# Shaping an antibody interface against a YafO family toxin

The target was a type II toxin-antitoxin system YafO family toxin from Proteus: MTQISIHPDIEYKTIANEYAHLLKLWKEDNILSNYLGSNGRWENNAKLCQSLISKIHIRMPLEPGWNKKIPQIQRKSNHYLVCCQHWLYPNRYQIIAIMSPNAHEIAKTSFLAVLEKRAEEFQNNF

The starting antibody Fv was: VH: QVQLQESGPGLVKPSQTLSLTCSFSGFSLTTSDYSVGWIRQPSGKGLEWLAHINYEDEKHYNPSLKSRLTISKDTSKNQVSLKITSVTAADTAVYFCARVDNKDFHYDSWGQGTLVTVSS VL: DIQMTQSTSSLSASVGDRVTITCRASQSIITFLNWYQQKPGKAVKLLIYWAKYLQSGVPSRFSGSGSGTDYTLTISSLQQEDFATYFCQQYKAVPITFGQGTKLEIK

Modelled complex:
């Protein structure tokens, strides 16, 4: 059974709470919302990838959801829902950040160290 | 304390341009946290959204009115302006400005509104 | 455009009554819905956001529910200050649209 928690210091708490339901539907029931898009494992960043951190492209309110015919891997945006999968309990995830607006620019900053710290906190919680 | 206040001409003749100003305090359009929007209400009728503007000067307009609307801001003065060209009696309404909370996507603070009457 | 319909334009009730106001969207809006209160001569007040969250400073007798296309605002025990017009508003898509309003009147 998929468990989704939200990091207590998250920037966009209402978005995180509501999109956690969308994430759970996808992970548990394979029901993909048209507001969830491409899922990347940060393959070009070894520290984030090794910390089981992934980024999911999302649409925000007032943006059109992706056409359902568009494959998930092609659904790109400048807003990321960042989650971490637990290393020991693979059905446990935590939403550790919402990077918006301009997620691509935020990803070039020291904010990536915040992601690493939040992921470590989650990974050490059994 | 967040406050918004609308100012406008009160009376405008048909075919002229309606100009409105929203002056606000208690926040600024310097970060991604907030936008300012305009909503109008004809007497005894529902609310109609007109436009939003954010800190990066990104603008959204009601498509049914887009050819007649211009929204702009002056960040240093904490002001947002709206212009509506070629007005008719259908533009007679109370005009509100309101703060948009961009994290929760709602109008969390509204001005009291200003009545604009289009009449010859 | 997403049309928001409040099928009841006015509703009569007494202090202490439980009141339910409904709002229907022309397409699914995925809980992207707010409720507002409007009284003559007063600024519009946000009550409920994201269909169900109570805005700070709003009495707990107000609650919201719904998903997809059908949404409700409930006042569990009506107070004298609650006589007003209530609007729903969607924010899924541009243009942002409001329901026509439901005026809550004293019986």

Every structure and binding outcome here was computed, and none was measured.

## The light chain at target E18

The first variant changed light-chain K to R at position 52 and Y to W at position 53, numbering each chain sequentially. In the starting design, which served as the initial reference, K52 formed a salt bridge with target E18, while Y53 lay against target T14 and E18 and hydrogen-bonded to the latter. The pair was predicted to diminish binding sharply. No reliable pose emerged, so the cause was uncertain, but both replacements were bulkier, and tryptophan lacked the hydroxyl that probably served E18.

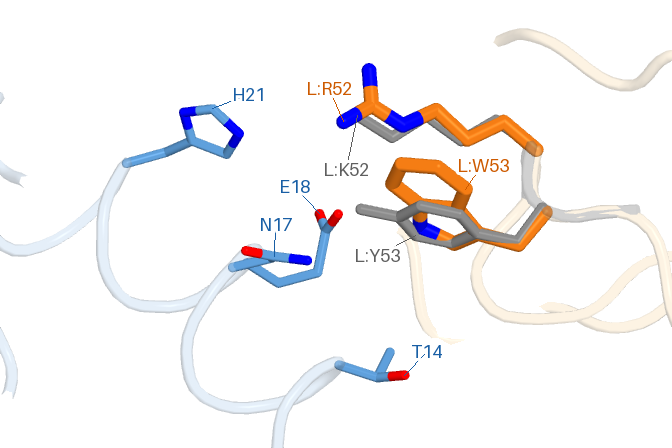
Light-chain K to R at position 52 and Y to W at position 53, overlaid on the reference pose, with old side chains gray, new ones orange and target T14, N17, E18 and H21 blue. These views use one predicted model apiece and draw its polar contacts as dashes; the text goes by what most predictions agree on, which may be fewer bonds.

The same light-chain K to R at position 52 was then paired with heavy-chain F to Y at position 105, where phenylalanine had contacted target I15, M60 and P61. This too was predicted to diminish binding greatly, and the complex could not be modelled with confidence. Suspicion fell on the shared arginine, whose broader charged group may have fitted E18 poorly, though it was never tested alone.

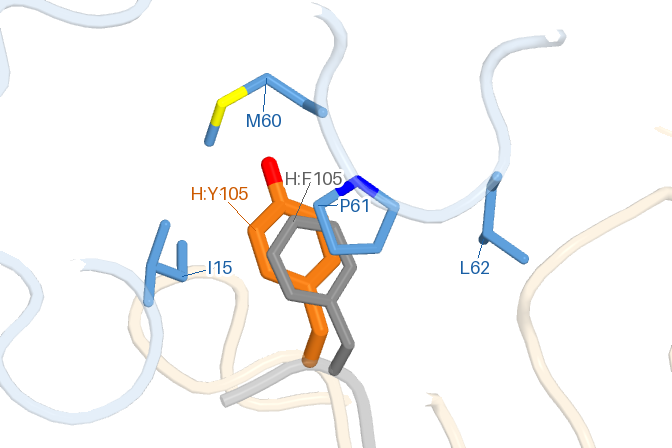
Heavy-chain F to Y at position 105, with target I15, M60, P61 and L62.

## Around target L62 and T14

Another variant combined heavy-chain F to Y at position 105 with light-chain V to Y at position 94. F105 had rested on target I15, M60 and P61, whereas V94 only grazed target L62. Together the substitutions were predicted to boost binding substantially, and this variant became the reference.

Heavy-chain Y105 now lay against M60, P61 and L62, and light-chain Y94 also pressed on L62, although light-chain I96 lost its contact there. Two aromatic rings plausibly buried the hydrophobic leucine better. The result did not separate their contributions, but it made Y105 a less likely cause of the preceding loss.

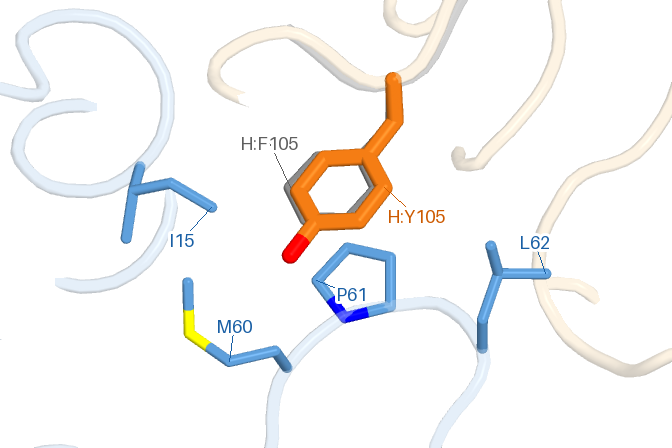
Heavy-chain F to Y at position 105 in this pairing, beside target I15, M60, P61 and L62.

Next came heavy-chain D to H at position 104 and light-chain K to Y at position 52. D104 had hydrogen-bonded to target T14, and K52 had paired with target E18. The combination was predicted to diminish binding severely and gave no dependable pose. Tyrosine could not supply a positive charge for E18, and histidine may have been a poorer partner for the T14 hydroxyl, so either could have been responsible.

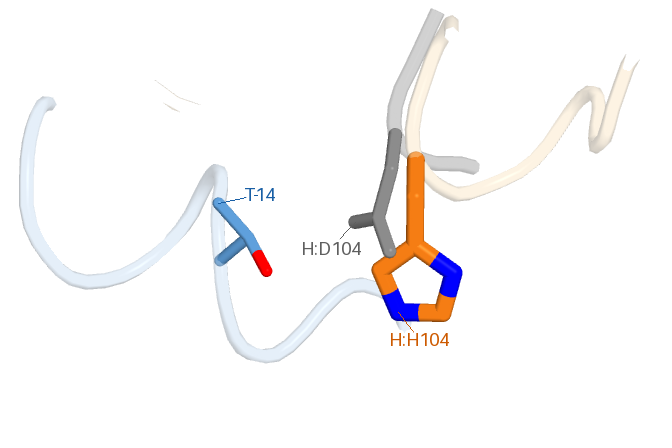
Heavy-chain D to H at position 104, with target T14.

Heavy-chain E to D at position 56 was tried with light-chain Y to L at position 94. In the reference, E56 only brushed target N102, while Y94 sat against target L62. This variant was predicted to diminish binding by a wide margin. The shorter D56 had no consistent target contact, and L94 still met L62, so the contacts alone did little to explain so large a drop.

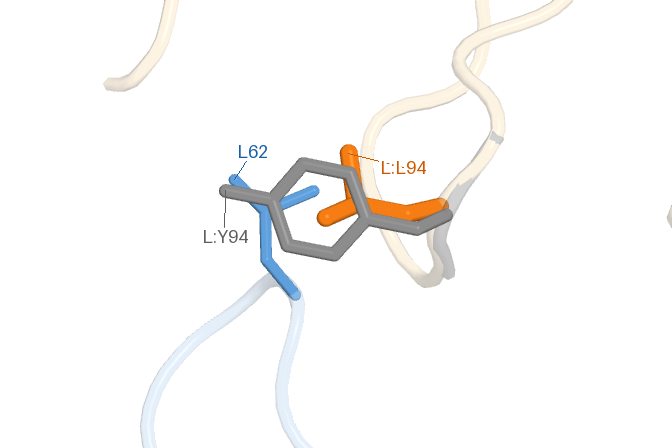
Light-chain Y to L at position 94, with target L62.

A single substitution followed, light-chain K to D at position 92, where the backbone had hydrogen-bonded to the backbone of target L62. It was predicted to diminish binding. D92 kept that bond and even added one to target Y35. The charge reversal may have been unfavorable at a site containing the acidic target residues E18 and E63, or the new bond may not have repaid the cost of stripping water from a carboxylate.

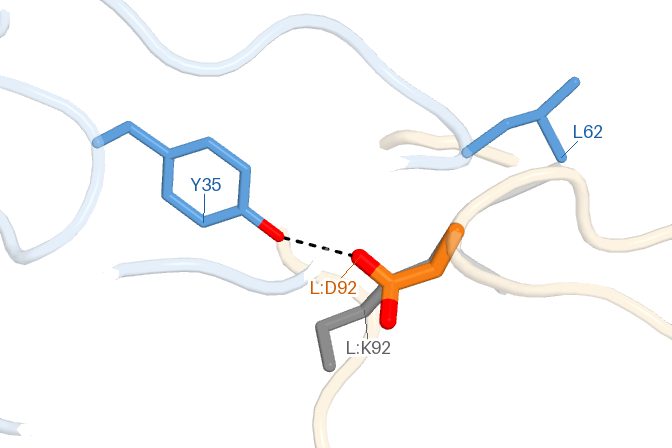
Light-chain K to D at position 92, with target Y35 and L62.

Light-chain Y to L at position 94 was then made alone, replacing the ring that lay on target L62. By itself it was predicted to diminish binding steeply, leaving no trustworthy pose. This substitution could therefore have accounted for the earlier loss alongside heavy-chain D56. Hydrophobicity alone seemed insufficient here, perhaps because a branched side chain could not match the broad, flat face of tyrosine.

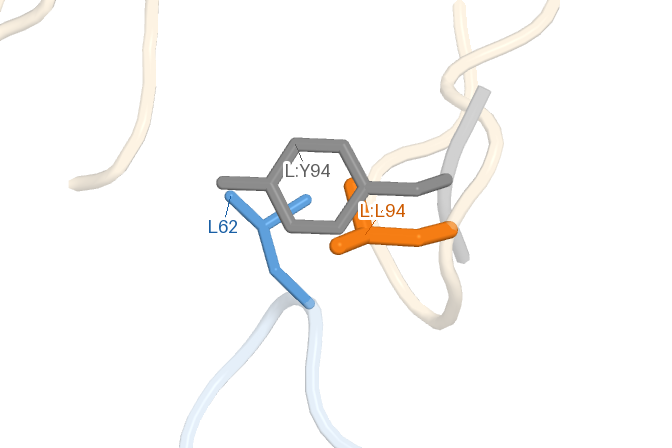
Light-chain Y to L at position 94 as a lone substitution, beside target L62.

The following variant changed heavy-chain V to W at position 100, a CDR-H3 site with no consistent target contact. This was predicted to boost binding, and W100 was carried into the new reference. The tryptophan reached target L62, and light-chain Y91 also gained packing against that residue. The large indole probably filled space that valine could not span, enclosing the leucine more fully.

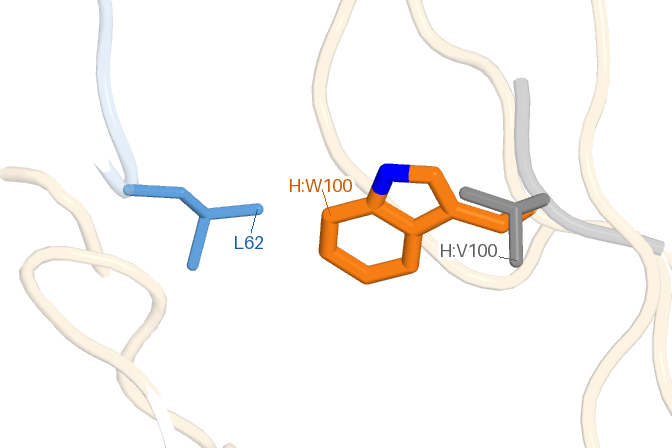
Heavy-chain V to W at position 100, with target L62.

## Between target P61 and the helix

Light-chain Y to R at position 91 replaced a residue that contacted target P61 and L62 and shared a backbone hydrogen bond with L62. The substitution was predicted to diminish binding drastically. No confident placement was obtained, but a likely reason was that a flexible, charged side chain suited this nonpolar patch much less than a ring did.

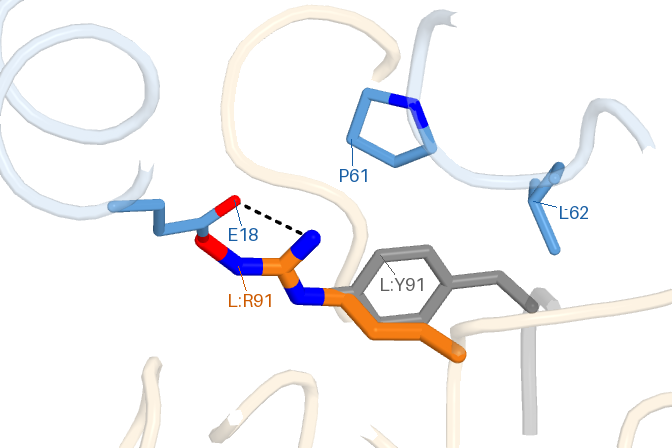
Light-chain Y to R at position 91, with target E18, P61 and L62.

Two light-chain neighbors then changed together, Y to Q at position 49 and W to Y at position 50. The framework residue Y49 had scarcely reached target T14, whereas W50 spanned target T14, I15, E18 and P61. The pair was predicted to diminish binding strongly.

Q49 settled against T14, and Y50 contacted target T14, N17 and E18, hydrogen-bonding to both the backbone and side chain of E18, but it missed I15 and P61. Light-chain F32 gained contact with E18 and light-chain Y53 with N17. Meanwhile, E18 lost its salt bridge with light-chain K52 and its hydrogen bond with Y53, and heavy-chain S32 left target P101. The new contacts apparently failed to compensate for the disrupted ones.

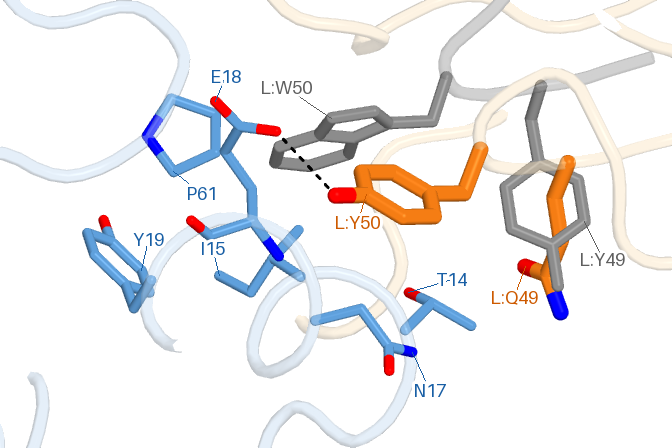
Light-chain Y to Q at position 49 and W to Y at position 50, with target T14, I15, N17, E18, Y19 and P61.

Heavy-chain D to E at position 104 was combined with light-chain Y to F at position 91. D104 had hydrogen-bonded to target T14, while Y91 had touched target P61 and L62 and bonded to the L62 backbone. These substitutions were predicted to boost binding, and both entered the reference.

E104 kept the T14 bond, and F91 kept the P61 contact and backbone bond, though not the L62 packing. In the light chain, T31 gained a hydrogen bond to target E18, F32 met target Y19 and K92 met target Y35, while heavy-chain S32 lost target P101. A longer acid and a ring without a hydroxyl may have let the light chain seat better, but neither could be credited separately.

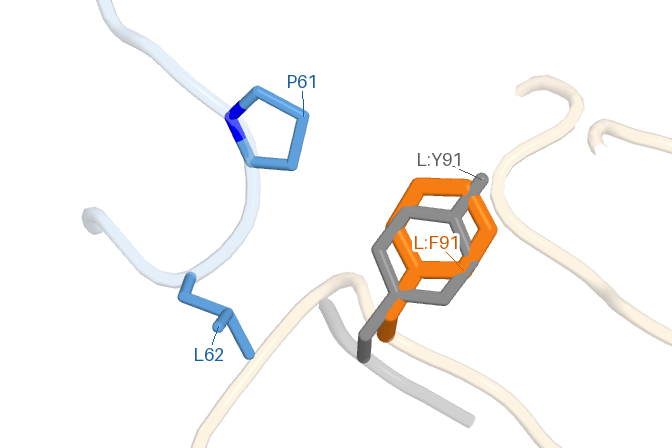
Light-chain Y to F at position 91, with target P61 and L62.

## The heavy-chain edge and the light-chain aromatics

Heavy-chain E to D at position 56 was now tested alone, in a reference where E56 made no lasting target contact. It was predicted to leave binding essentially unchanged, and the reference retained E56. D56 made no lasting contact either, consistent with a peripheral position where the length of the acid mattered little.

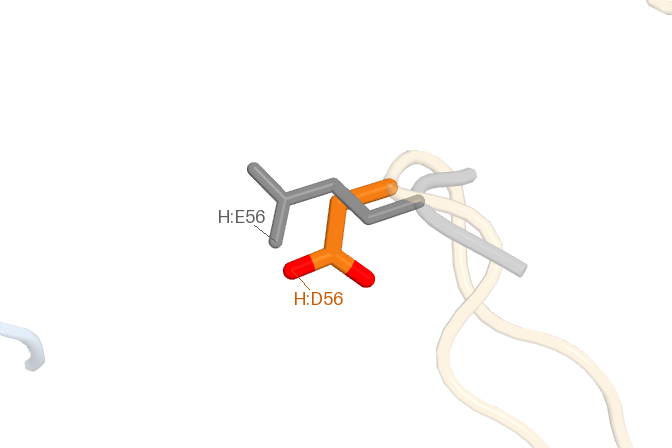
Heavy-chain E to D at position 56, with no target residue near enough to be drawn.

Light-chain Y to Q at position 49 was next joined by light-chain Y to A at position 94. In this reference, the tyrosines rested against target T14 and L62, respectively. Replacing both was predicted to diminish binding. Each new residue only skimmed its partner, suggesting lost packing at one or both sites. The drop was milder than with leucine at position 94, but the differing backgrounds prevented a direct comparison.

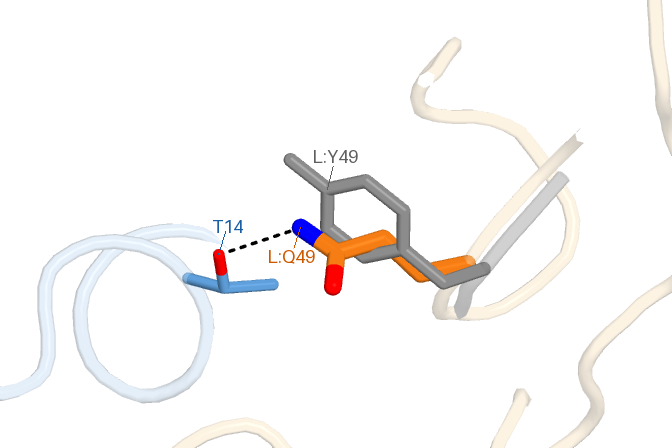
Light-chain Y to Q at position 49, with target T14.

Light-chain W to L at position 50 exchanged the indole that covered target T14, I15, E18 and P61. The change was predicted to diminish binding. L50 held the three helix contacts but missed P61, and E18 again lost its polar bonds with light-chain K52 and Y53. Light-chain F32 traded target Y19 for I15, light-chain T31 leaned on E18, and heavy-chain Y105 reached target Y12. Both replacements at position 50 thus suggested that tryptophan bridged helix and loop while keeping its neighbors aligned with E18.

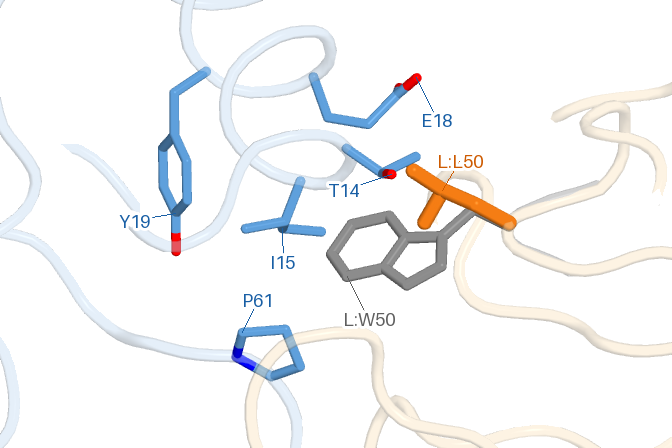
Light-chain W to L at position 50, with target T14, I15, E18, Y19 and P61.

## The whole interface

The best design carried heavy-chain W100, E104 and Y105 with light-chain F91 and Y94. Together these were predicted to boost binding greatly over the start, with a confidently modelled interface.

Its sequence was: VH: QVQLQESGPGLVKPSQTLSLTCSFSGFSLTTSDYSVGWIRQPSGKGLEWLAHINYEDEKHYNPSLKSRLTISKDTSKNQVSLKITSVTAADTAVYFCARWDNKEYHYDSWGQGTLVTVSS VL: DIQMTQSTSSLSASVGDRVTITCRASQSIITFLNWYQQKPGKAVKLLIYWAKYLQSGVPSRFSGSGSGTDYTLTISSLQQEDFATYFCQQFKAYPITFGQGTKLEIK

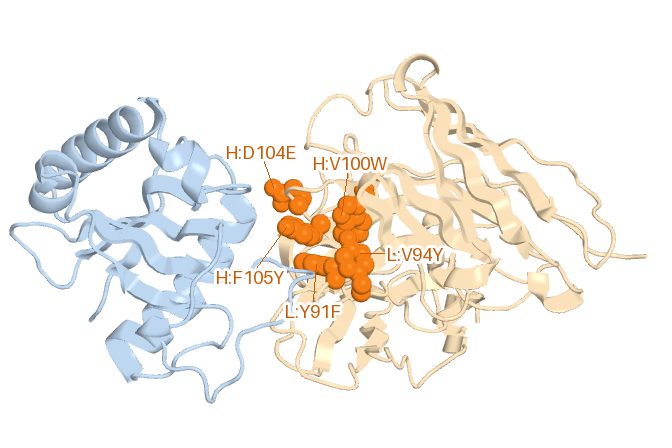
The final complex, with the target pale blue, the binder pale orange and side chains that differ from the start as orange spheres.

The predictions favored aromatic side chains around target P61 and L62, supplied by heavy-chain W100 and Y105 and light-chain F91 and Y94, with backbone hydrogen bonds from light-chain positions 91 and 92. Along the target helix, they favored light-chain W50 reaching across to P61, light-chain K52, Y53 and T31 as polar partners for E18, and an acid at heavy-chain position 104 for T14. Light-chain I30, F32 and K92 covered target Y35.

In the light chain, single substitutions argued against leucine at position 50 or 94, arginine at 91 and aspartate at 92. Replacing K52 also looked unfavorable, though it was only tested in pairs. Extra hydrogen bonds did not ensure better predicted binding, and the favored designs kept both the aromatic cover on the target loop and the salt bridge to E18.